Antibody Fv design against a Psychrobacter peptidase

The binder covers a polar, lysine-rich surface formed by strands, loops and a stretch of helix. The target is a Psychrobacter peptidase, possibly a single domain of it. All structures and changes in binding described here are computed predictions, not measurements.

Target: MELLSVLATSTLLTLGATTSTLAFSATPTQNTQTQTAQTKVAQSTISIDHAINIAKRNAQGVVKSVEFDSDDNQYEVEFVSGTTNYEVELDAITGKIVKSKQKKLSTSDTQKYAPLTNAKVSLTQALKNANNTVKGQVTEAEFDTENGQPVYEVKIVKAGEKHKVYVDVNTGKVIKTKLD

Starting Fv: VH: EVQLQESGPSLVKPSQTLSLTCSVTGDSISNGYYSWIRKFPGNKLEYMGYIDVDGDTAYHPSLKSRISITRDTSKNQHYLQLSSVTTEDTATYYCANSLEDYWGEGTLVTVSA VL: DIVLTQSPATLSVTPGDSVSLSCRASQSISTYLHWYQQKSHESPRLLIKYASTLVSGIPSRFSGSGSGTDFTLSINSVETEDFGMYFCQQVLSNPDTFGGGTKLEIK

Folding the sequences together gives this model.
Amino acid sequence: MELLSVLATSTLLTLGATTSTLAFSATPTQNTQTQTAQTKVAQSTISIDHAINIAKRNAQGVVKSVEFDSDDNQYEVEFVSGTTNYEVELDAITGKIVKSKQKKLSTSDTQKYAPLTNAKVSLTQALKNANNTVKGQVTEAEFDTENGQPVYEVKIVKAGEKHKVYVDVNTGKVIKTKLD
Amino acid sequence: EVQLQESGPSLVKPSQTLSLTCSVTGDSISNGYYSWIRKFPGNKLEYMGYIDVDGDTAYHPSLKSRISITRDTSKNQHYLQLSSVTTEDTATYYCANSLEDYWGEGTLVTVSA
Amino acid sequence: DIVLTQSPATLSVTPGDSVSLSCRASQSISTYLHWYQQKSHESPRLLIKYASTLVSGIPSRFSGSGSGTDFTLSINSVETEDFGMYFCQQVLSNPDTFGGGTKLEIK
């Protein structure tokens, strides 16, 4: 599941060389197999892990959520430190931080995120565990509570279908998967 | 480095509105929330309220009827207004940033006839 | 309102002494307590955030501990620049509240 890392190539290909020996098989195309659907990417986006690391420059505490916004080609990363929520937006291609905001959490939200502060498994590790279970493109992850259990909810697109993967924040085990 | 500076009148008459400005340099006030705190004679500190990145405010309940915190992001300033002041509002007024690790120098405001 | 009670009101010490300042909350605030120093004619200076996290640039002789209702600021080997007022602040519940302060003075 390293397709994204392959696409993150700095392949500045020199376009001038057309010396390829083309053994064109003018073979009649009797086996017209349709190609598989694939993501069209004009430029490589940085990985979610890299986006989180960049966002830490403008934040403190633990990662609460990350979301890739394909409409804007941006990541939005949120962190919690005590009573402060950090929101960092960055360009998914260049990694440049485009917005940073700090907001005071309400008393109820401060208490809601206390288990995240004490979590034994990072959101970054949870992304890896979720992707090992459902192989696809991670688009979003966030801390939440599932039936009183603190979890990371990871959204993965696999073969055009949206999957939710729930990862226990203390054991790192996938406890549930769900087609969205 | 973030720096904050309070400015405004040092003497206000009872029943008037106290108006103070906090000027911020070294960061945009669009990036965080900013607070007003005051210190009364006798070393009692009171957290008055804050304004956040969206312009939303939260106020100390006892001040809610007479306090207003506003901002002008183009000037990188935020403002405190406290109406109907009495001598009990005599205090040193401070502004502080989100993390409360940067405070202004404070400005003493005396309310007296 | 959550009341914070600081004790003692005044603590007289000789440089080199180690001291502990107490802050007690009227109800549990978990670890949502900050400590400040304020010297004469200066603004408050944040020392410790969230009960025990030392703020960058603050000397390591300062430390904080506690949770729930009982909190302690410790100064290991007091230096002459440490004399002044110390305040605690709870940041869990609106309105935020401060303790009445402890004056650390030279004996």

HC and LC mark the binder's heavy and light chains, each numbered sequentially rather than by an antibody scheme. Residues without a chain label belong to the target. Each mutant is built on the baseline, the best design up to that point.

Mutant 1. HC p.Asp54Lys + LC p.Val91Leu is predicted to show a steep decline in affinity from the baseline. In the baseline, HC Asp54 in CDR-H2 forms a salt bridge with Lys103, and LC Val91 in CDR-L3 rests against Thr83. The mutant cannot be placed reliably on the target. Setting a positive charge beside a lysine is a plausible cause, though the larger leucine may contribute. Neither replacement is kept.

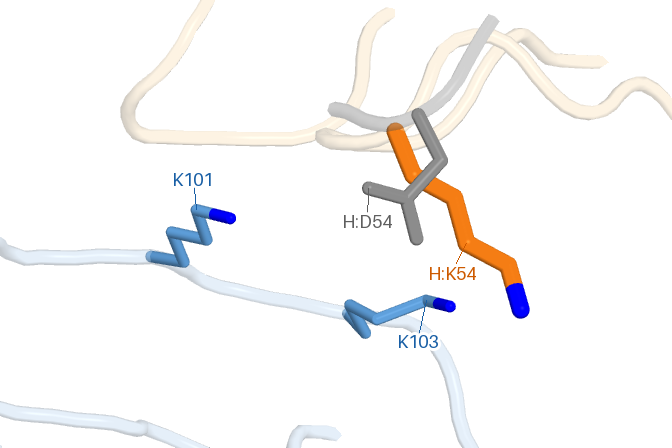
HC p.Asp54Lys is laid onto the baseline pose near Lys101 and Lys103, with the old side chain gray, the new one orange and target residues blue. In every panel, a dashed line is a polar contact in that particular model; the text follows the consensus of the predictions, so the two can differ.

Mutant 2. The modelled interaction made by HC p.Asn31Ser + p.Tyr33Asn loses much of its strength. Both positions lie in CDR-H1, where HC Asn31 makes a backbone-to-backbone hydrogen bond with Gln102 and HC Tyr33 lies against Lys103 and Lys104. No dependable pose emerges. Serine could keep a backbone bond, so suspicion falls on the lost ring, which offers a broad face to the lysines' hydrocarbon stems. The baseline stands.

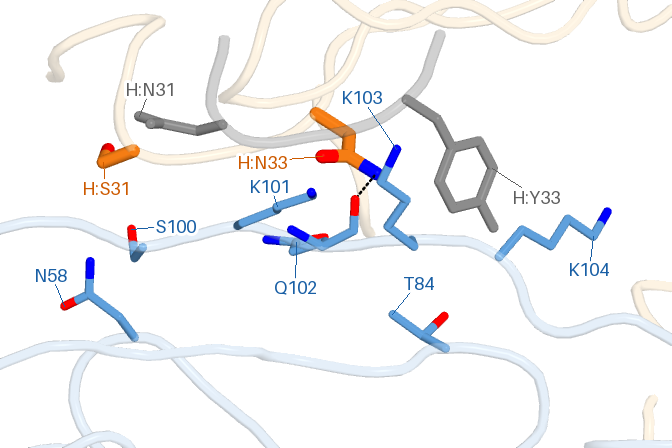
HC p.Asn31Ser + p.Tyr33Asn is shown with target residues including Gln102, Lys103 and Lys104.

Mutant 3. The bottom line on HC p.Leu99Asn + p.Glu100Asn is greatly improved predicted binding. In CDR-H3, HC Leu99 only grazes Gln60, Thr84, Tyr86 and Gln102, whereas HC Asn99 hydrogen-bonds to the last three. An amide can both donate and accept hydrogen bonds, which seems to suit this polar cluster. HC position 100 has no stable contact before or after, and its share is unknown. HC Tyr33 also gains a hydrogen bond to Thr84, and LC Tyr50 one to the Ser81 backbone. This becomes the baseline.

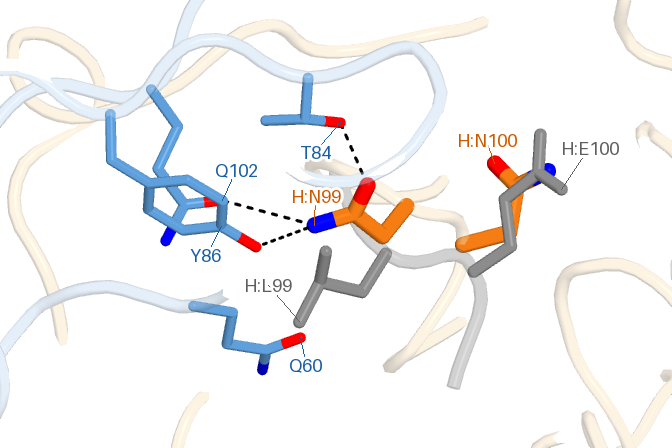
HC p.Leu99Asn + p.Glu100Asn is shown with Gln60, Thr84, Tyr86 and Gln102.

Mutant 4. Prediction places HC p.Asn99Tyr + LC p.Ser93Ala far below the baseline. HC Tyr99 presses against Thr84 and Gln102 and still hydrogen-bonds to Gln102, but the bonds to Thr84 and Tyr86 are gone. LC position 93 in CDR-L3 skims Thr107 either way. The likely lesson is that bulk cannot substitute for the asparagine's network. Both replacements are dropped.

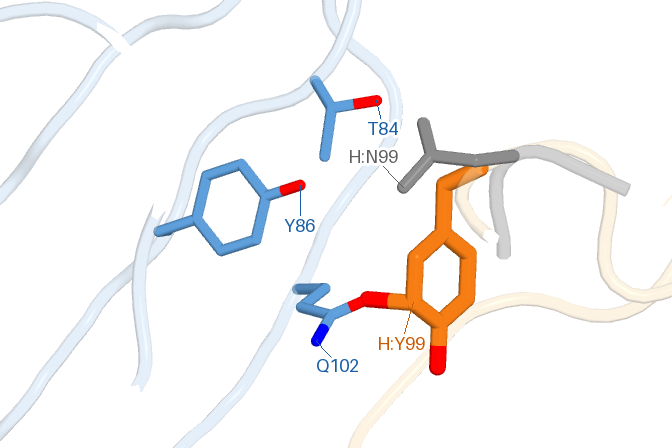
HC p.Asn99Tyr is shown with Thr84, Tyr86 and Gln102.

Mutant 5. For HC p.Ser30Thr + p.Gly32Leu + LC p.Tyr32Arg + p.Asn94Ser, computed affinity declines sharply. HC Ser30, HC Gly32 and LC Asn94 make only glancing contact, with Lys101, Gln102 and Thr107 respectively. LC Tyr32 in CDR-L1 does more, covering Gly82, Thr83 and Thr110. Exchanging that flat ring for a flexible, charged side chain may be costly, but the mutant's pose is too uncertain to assign blame. None is retained.

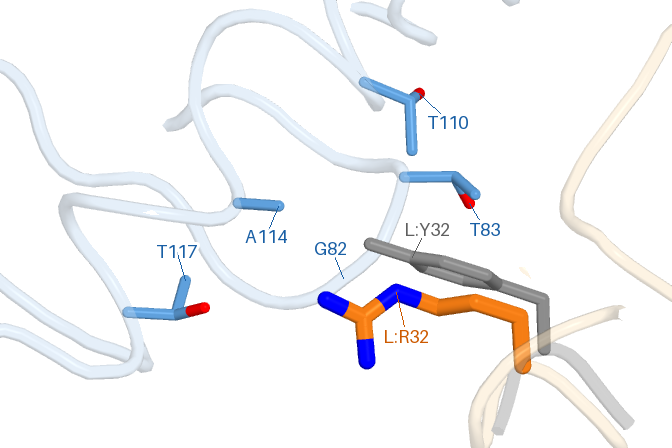
LC p.Tyr32Arg is laid onto the baseline pose near Gly82, Thr83 and Thr110.

Mutant 6. The interaction made by HC p.Ser30Thr alone keeps about the same predicted strength. Like serine, threonine just brushes Lys101 from CDR-H1, so the added methyl appears harmless. This suggests that the loss in mutant 5 involves its other replacements. The baseline is unchanged.

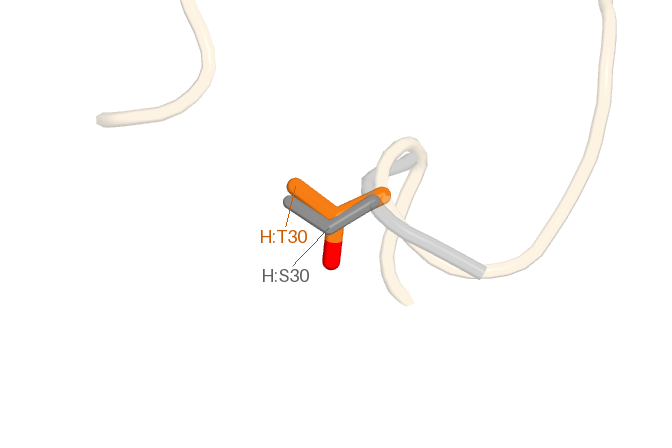
HC p.Ser30Thr is shown, with no target residue near enough to draw.

Mutant 7. The net result of HC p.Tyr33Asp + p.Tyr50Gln + p.Asp52Trp + p.Asp54Trp is much poorer predicted binding. In the baseline, HC Tyr33 hydrogen-bonds to Thr84 and lies against Lys103 and Lys104, HC Tyr50 in CDR-H2 leans on Lys104, and both aspartates pair with Lys103. The mutant has no trustworthy pose. It strips away the rings and acids serving these lysines, and the new tryptophans apparently do not compensate. The set is discarded.

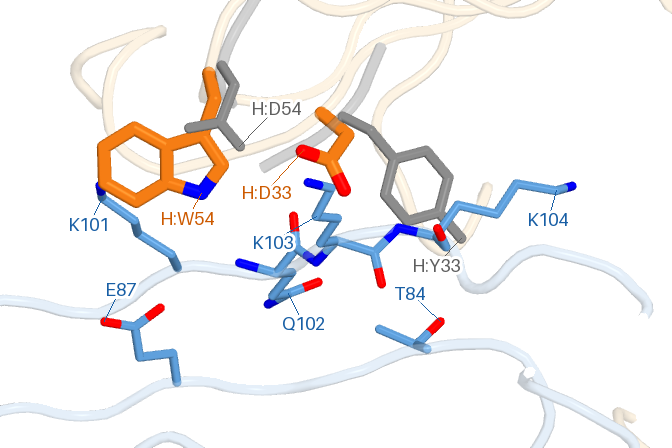
HC p.Tyr33Asp + p.Asp54Trp is laid onto the baseline pose near Thr84, Lys101, Lys103 and Lys104.

Mutant 8. Modelling puts HC p.Gly32Arg + LC p.Ser93Arg roughly level with the baseline. Where the old residues hardly reach the target, HC Arg32 lies against and hydrogen-bonds to Gln102, and LC Arg93 rests on Thr107. However, the hydrogen bonds from HC Tyr33 to Thr84 and from HC Asn99 to Gln102 disappear. Gains and losses may cancel, and neither arginine is carried forward.

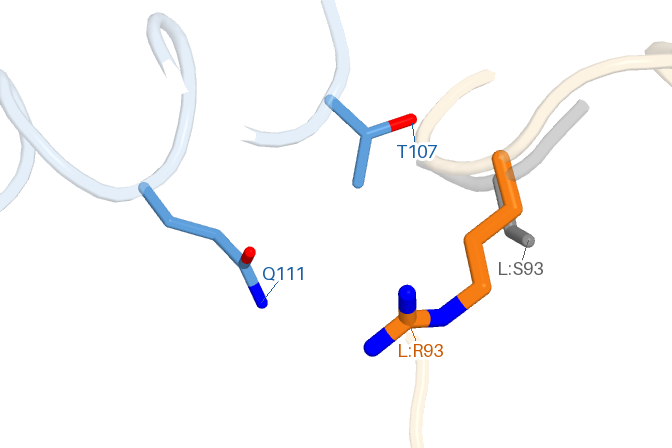
LC p.Ser93Arg is shown with Thr107 and Gln111.

Mutant 9. Expected affinity for HC p.Ser30Asp + p.Gly32Tyr + p.Asp54Tyr + LC p.Asp96Trp falls steeply. The first two positions have only marginal contacts in the baseline, but HC Asp54 forms a salt bridge with Lys103, as LC Asp96 in CDR-L3 does with Lys104. No credible pose is found. Losing both charge pairs is a reasonable explanation, although three new rings could also crowd the interface. The baseline stays.

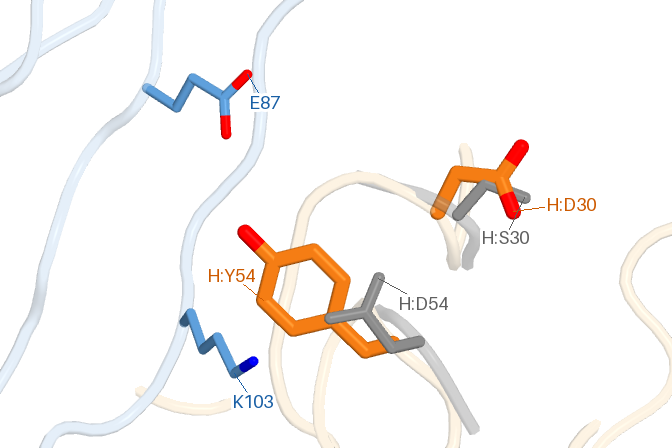
HC p.Ser30Asp + p.Asp54Tyr is laid onto the baseline pose near Glu87 and Lys103.

Mutant 10. The predicted interaction made by HC p.Val53Pro gains strength. Valine in CDR-H2 contacts only Lys101, while proline fits against Lys101, Gln102 and Lys103, and HC Asp54 adds a salt bridge with Lys101. Proline restricts the backbone and may hold the loop in a shape that matches this strand. The gain comes despite losing the HC Asp52 salt bridge with Lys103 and the hydrogen bonds from HC Tyr33 to Thr84 and LC Lys49 to Gln60. The proline joins the baseline.

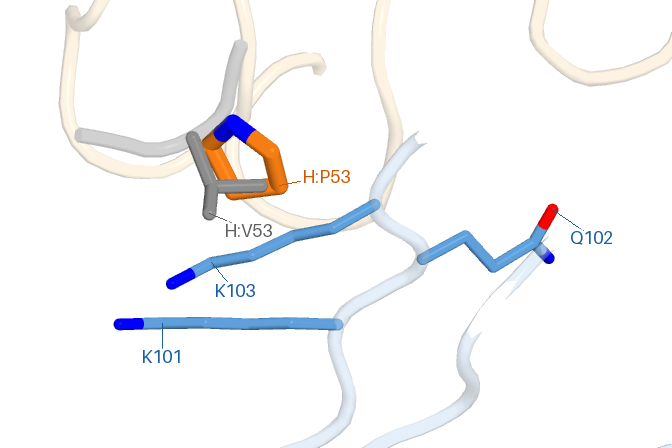
HC p.Val53Pro is shown with Lys101, Gln102 and Lys103.

Mutant 11. The upshot of HC p.Gly32Ser is improved predicted binding. Glycine scarcely meets Gln102, but the serine hydrogen-bonds to it. HC Asn100 now does too, while HC Ser98 stops resting on it. Unlike the arginine in mutant 8, serine leaves the HC Asn99 bond to Gln102 intact, perhaps because it is small. The serine is kept.

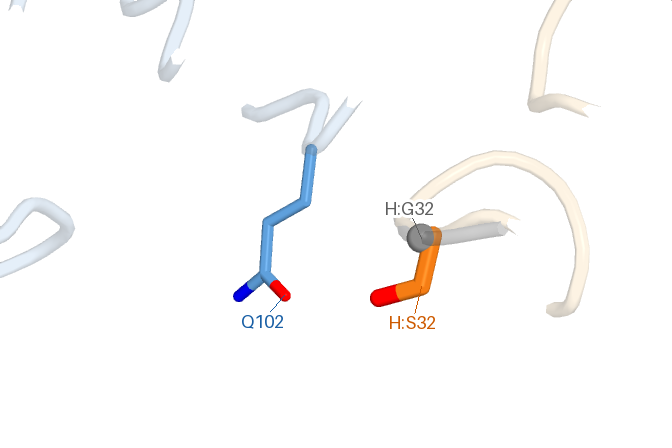
HC p.Gly32Ser is shown with Gln102.

Mutant 12. The calculation ranks HC p.Tyr50Trp + LC p.Tyr32Leu far below the baseline. HC Trp50 still lies against Lys104, but LC Leu32 reaches only Thr83, giving up Gly82 and Thr110. The pose shifts, breaking the hydrogen bonds from HC Ser32 to Gln102 and HC Asn99 to Tyr86. Together with mutant 5, this hints that the LC ring helps seat the binder, though the tryptophan could also cause the shift. Neither is adopted.

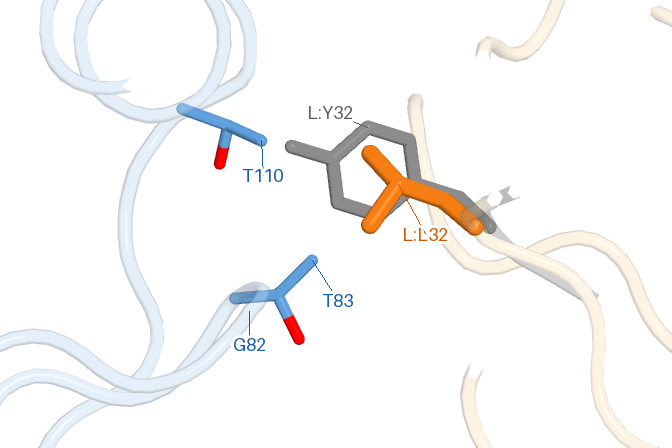
LC p.Tyr32Leu is shown with Gly82, Thr83 and Thr110.

Mutant 13. For HC p.Ser32Gly + p.Asn99Leu, modelled affinity declines from the baseline. Both positions return to their starting residues and to faint contact. HC position 32 loses its hydrogen bond to Gln102, and HC position 99 its bonds to Thr84, Tyr86 and Gln102. HC Ser98 takes over from HC Asn100 in bonding to Gln102, apparently too little to compensate. The serine and asparagine remain in the baseline.

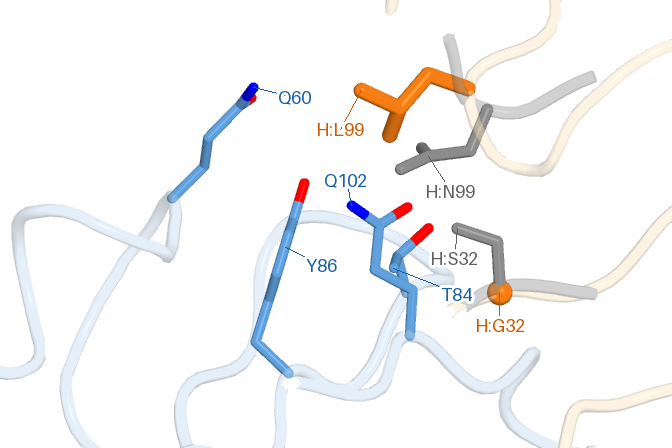
HC p.Ser32Gly + p.Asn99Leu is shown with Gln60, Thr84, Tyr86 and Gln102.

Mutant 14. The interaction made by HC p.Ser30Thr + p.Ser98Leu + p.Asp101Gly + LC p.Asn94Asp is predicted to gain strength. In CDR-L3, LC Asp94 turns a passing contact with Thr107 into backbone and side-chain hydrogen bonds, and forms a salt bridge with Lys104. LC Leu92 no longer rests against Thr107. HC Thr30, where serine only skims Ser100 and Lys101, hydrogen-bonds to Lys99, as HC Asn31 now does. HC positions 98 and 101 in CDR-H3 have no stable contact before or after, so contacts cannot explain their role. The new acid is an appealing explanation, since the threonine alone is neutral in mutant 6, but nothing isolates it. All four are kept.

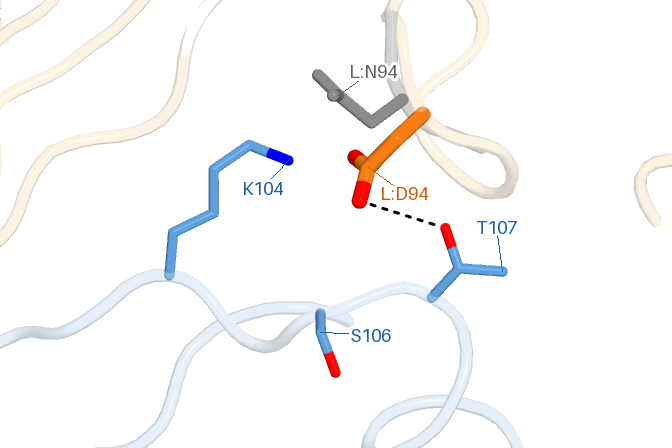
LC p.Asn94Asp is shown with Lys104, Ser106 and Thr107.

The best design overall is mutant 14, which has a confidently modelled interface and is predicted to bind far better than the start. It carries HC p.Ser30Thr + p.Gly32Ser + p.Val53Pro + p.Ser98Leu + p.Leu99Asn + p.Glu100Asn + p.Asp101Gly + LC p.Asn94Asp.

Final Fv: VH: EVQLQESGPSLVKPSQTLSLTCSVTGDSITNSYYSWIRKFPGNKLEYMGYIDPDGDTAYHPSLKSRISITRDTSKNQHYLQLSSVTTEDTATYYCANLNNGYWGEGTLVTVSA VL: DIVLTQSPATLSVTPGDSVSLSCRASQSISTYLHWYQQKSHESPRLLIKYASTLVSGIPSRFSGSGSGTDFTLSINSVETEDFGMYFCQQVLSDPDTFGGGTKLEIK

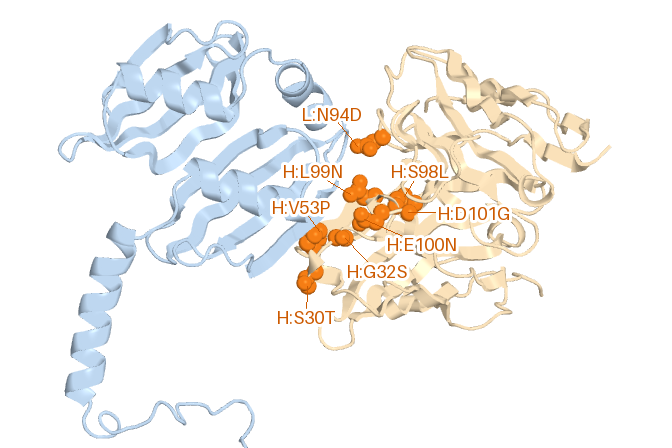
The whole final complex is shown with the target pale blue, the binder pale orange and side chains that differ from the start as orange spheres.

The predictions favor a binder that meets Lys101, Lys103 and Lys104 with acids at HC 54, LC 94 and LC 96, tyrosines at HC 33 and HC 50, and a proline at HC 53. Around Thr84, Tyr86 and Gln102 they favor compact hydrogen-bonding side chains, notably serine at HC 32 and asparagine at HC 99. The favored design also covers the Gly82 and Thr83 loop with tyrosines at LC 32 and LC 50, and reaches Lys99 through polar residues at HC 30 and HC 31. The changes to avoid, inferred mostly from combined replacements, are exchanging the lysine-facing acids for basic or bulky residues, removing the rings at HC 33 or LC 32, and putting leucine or tyrosine at HC 99.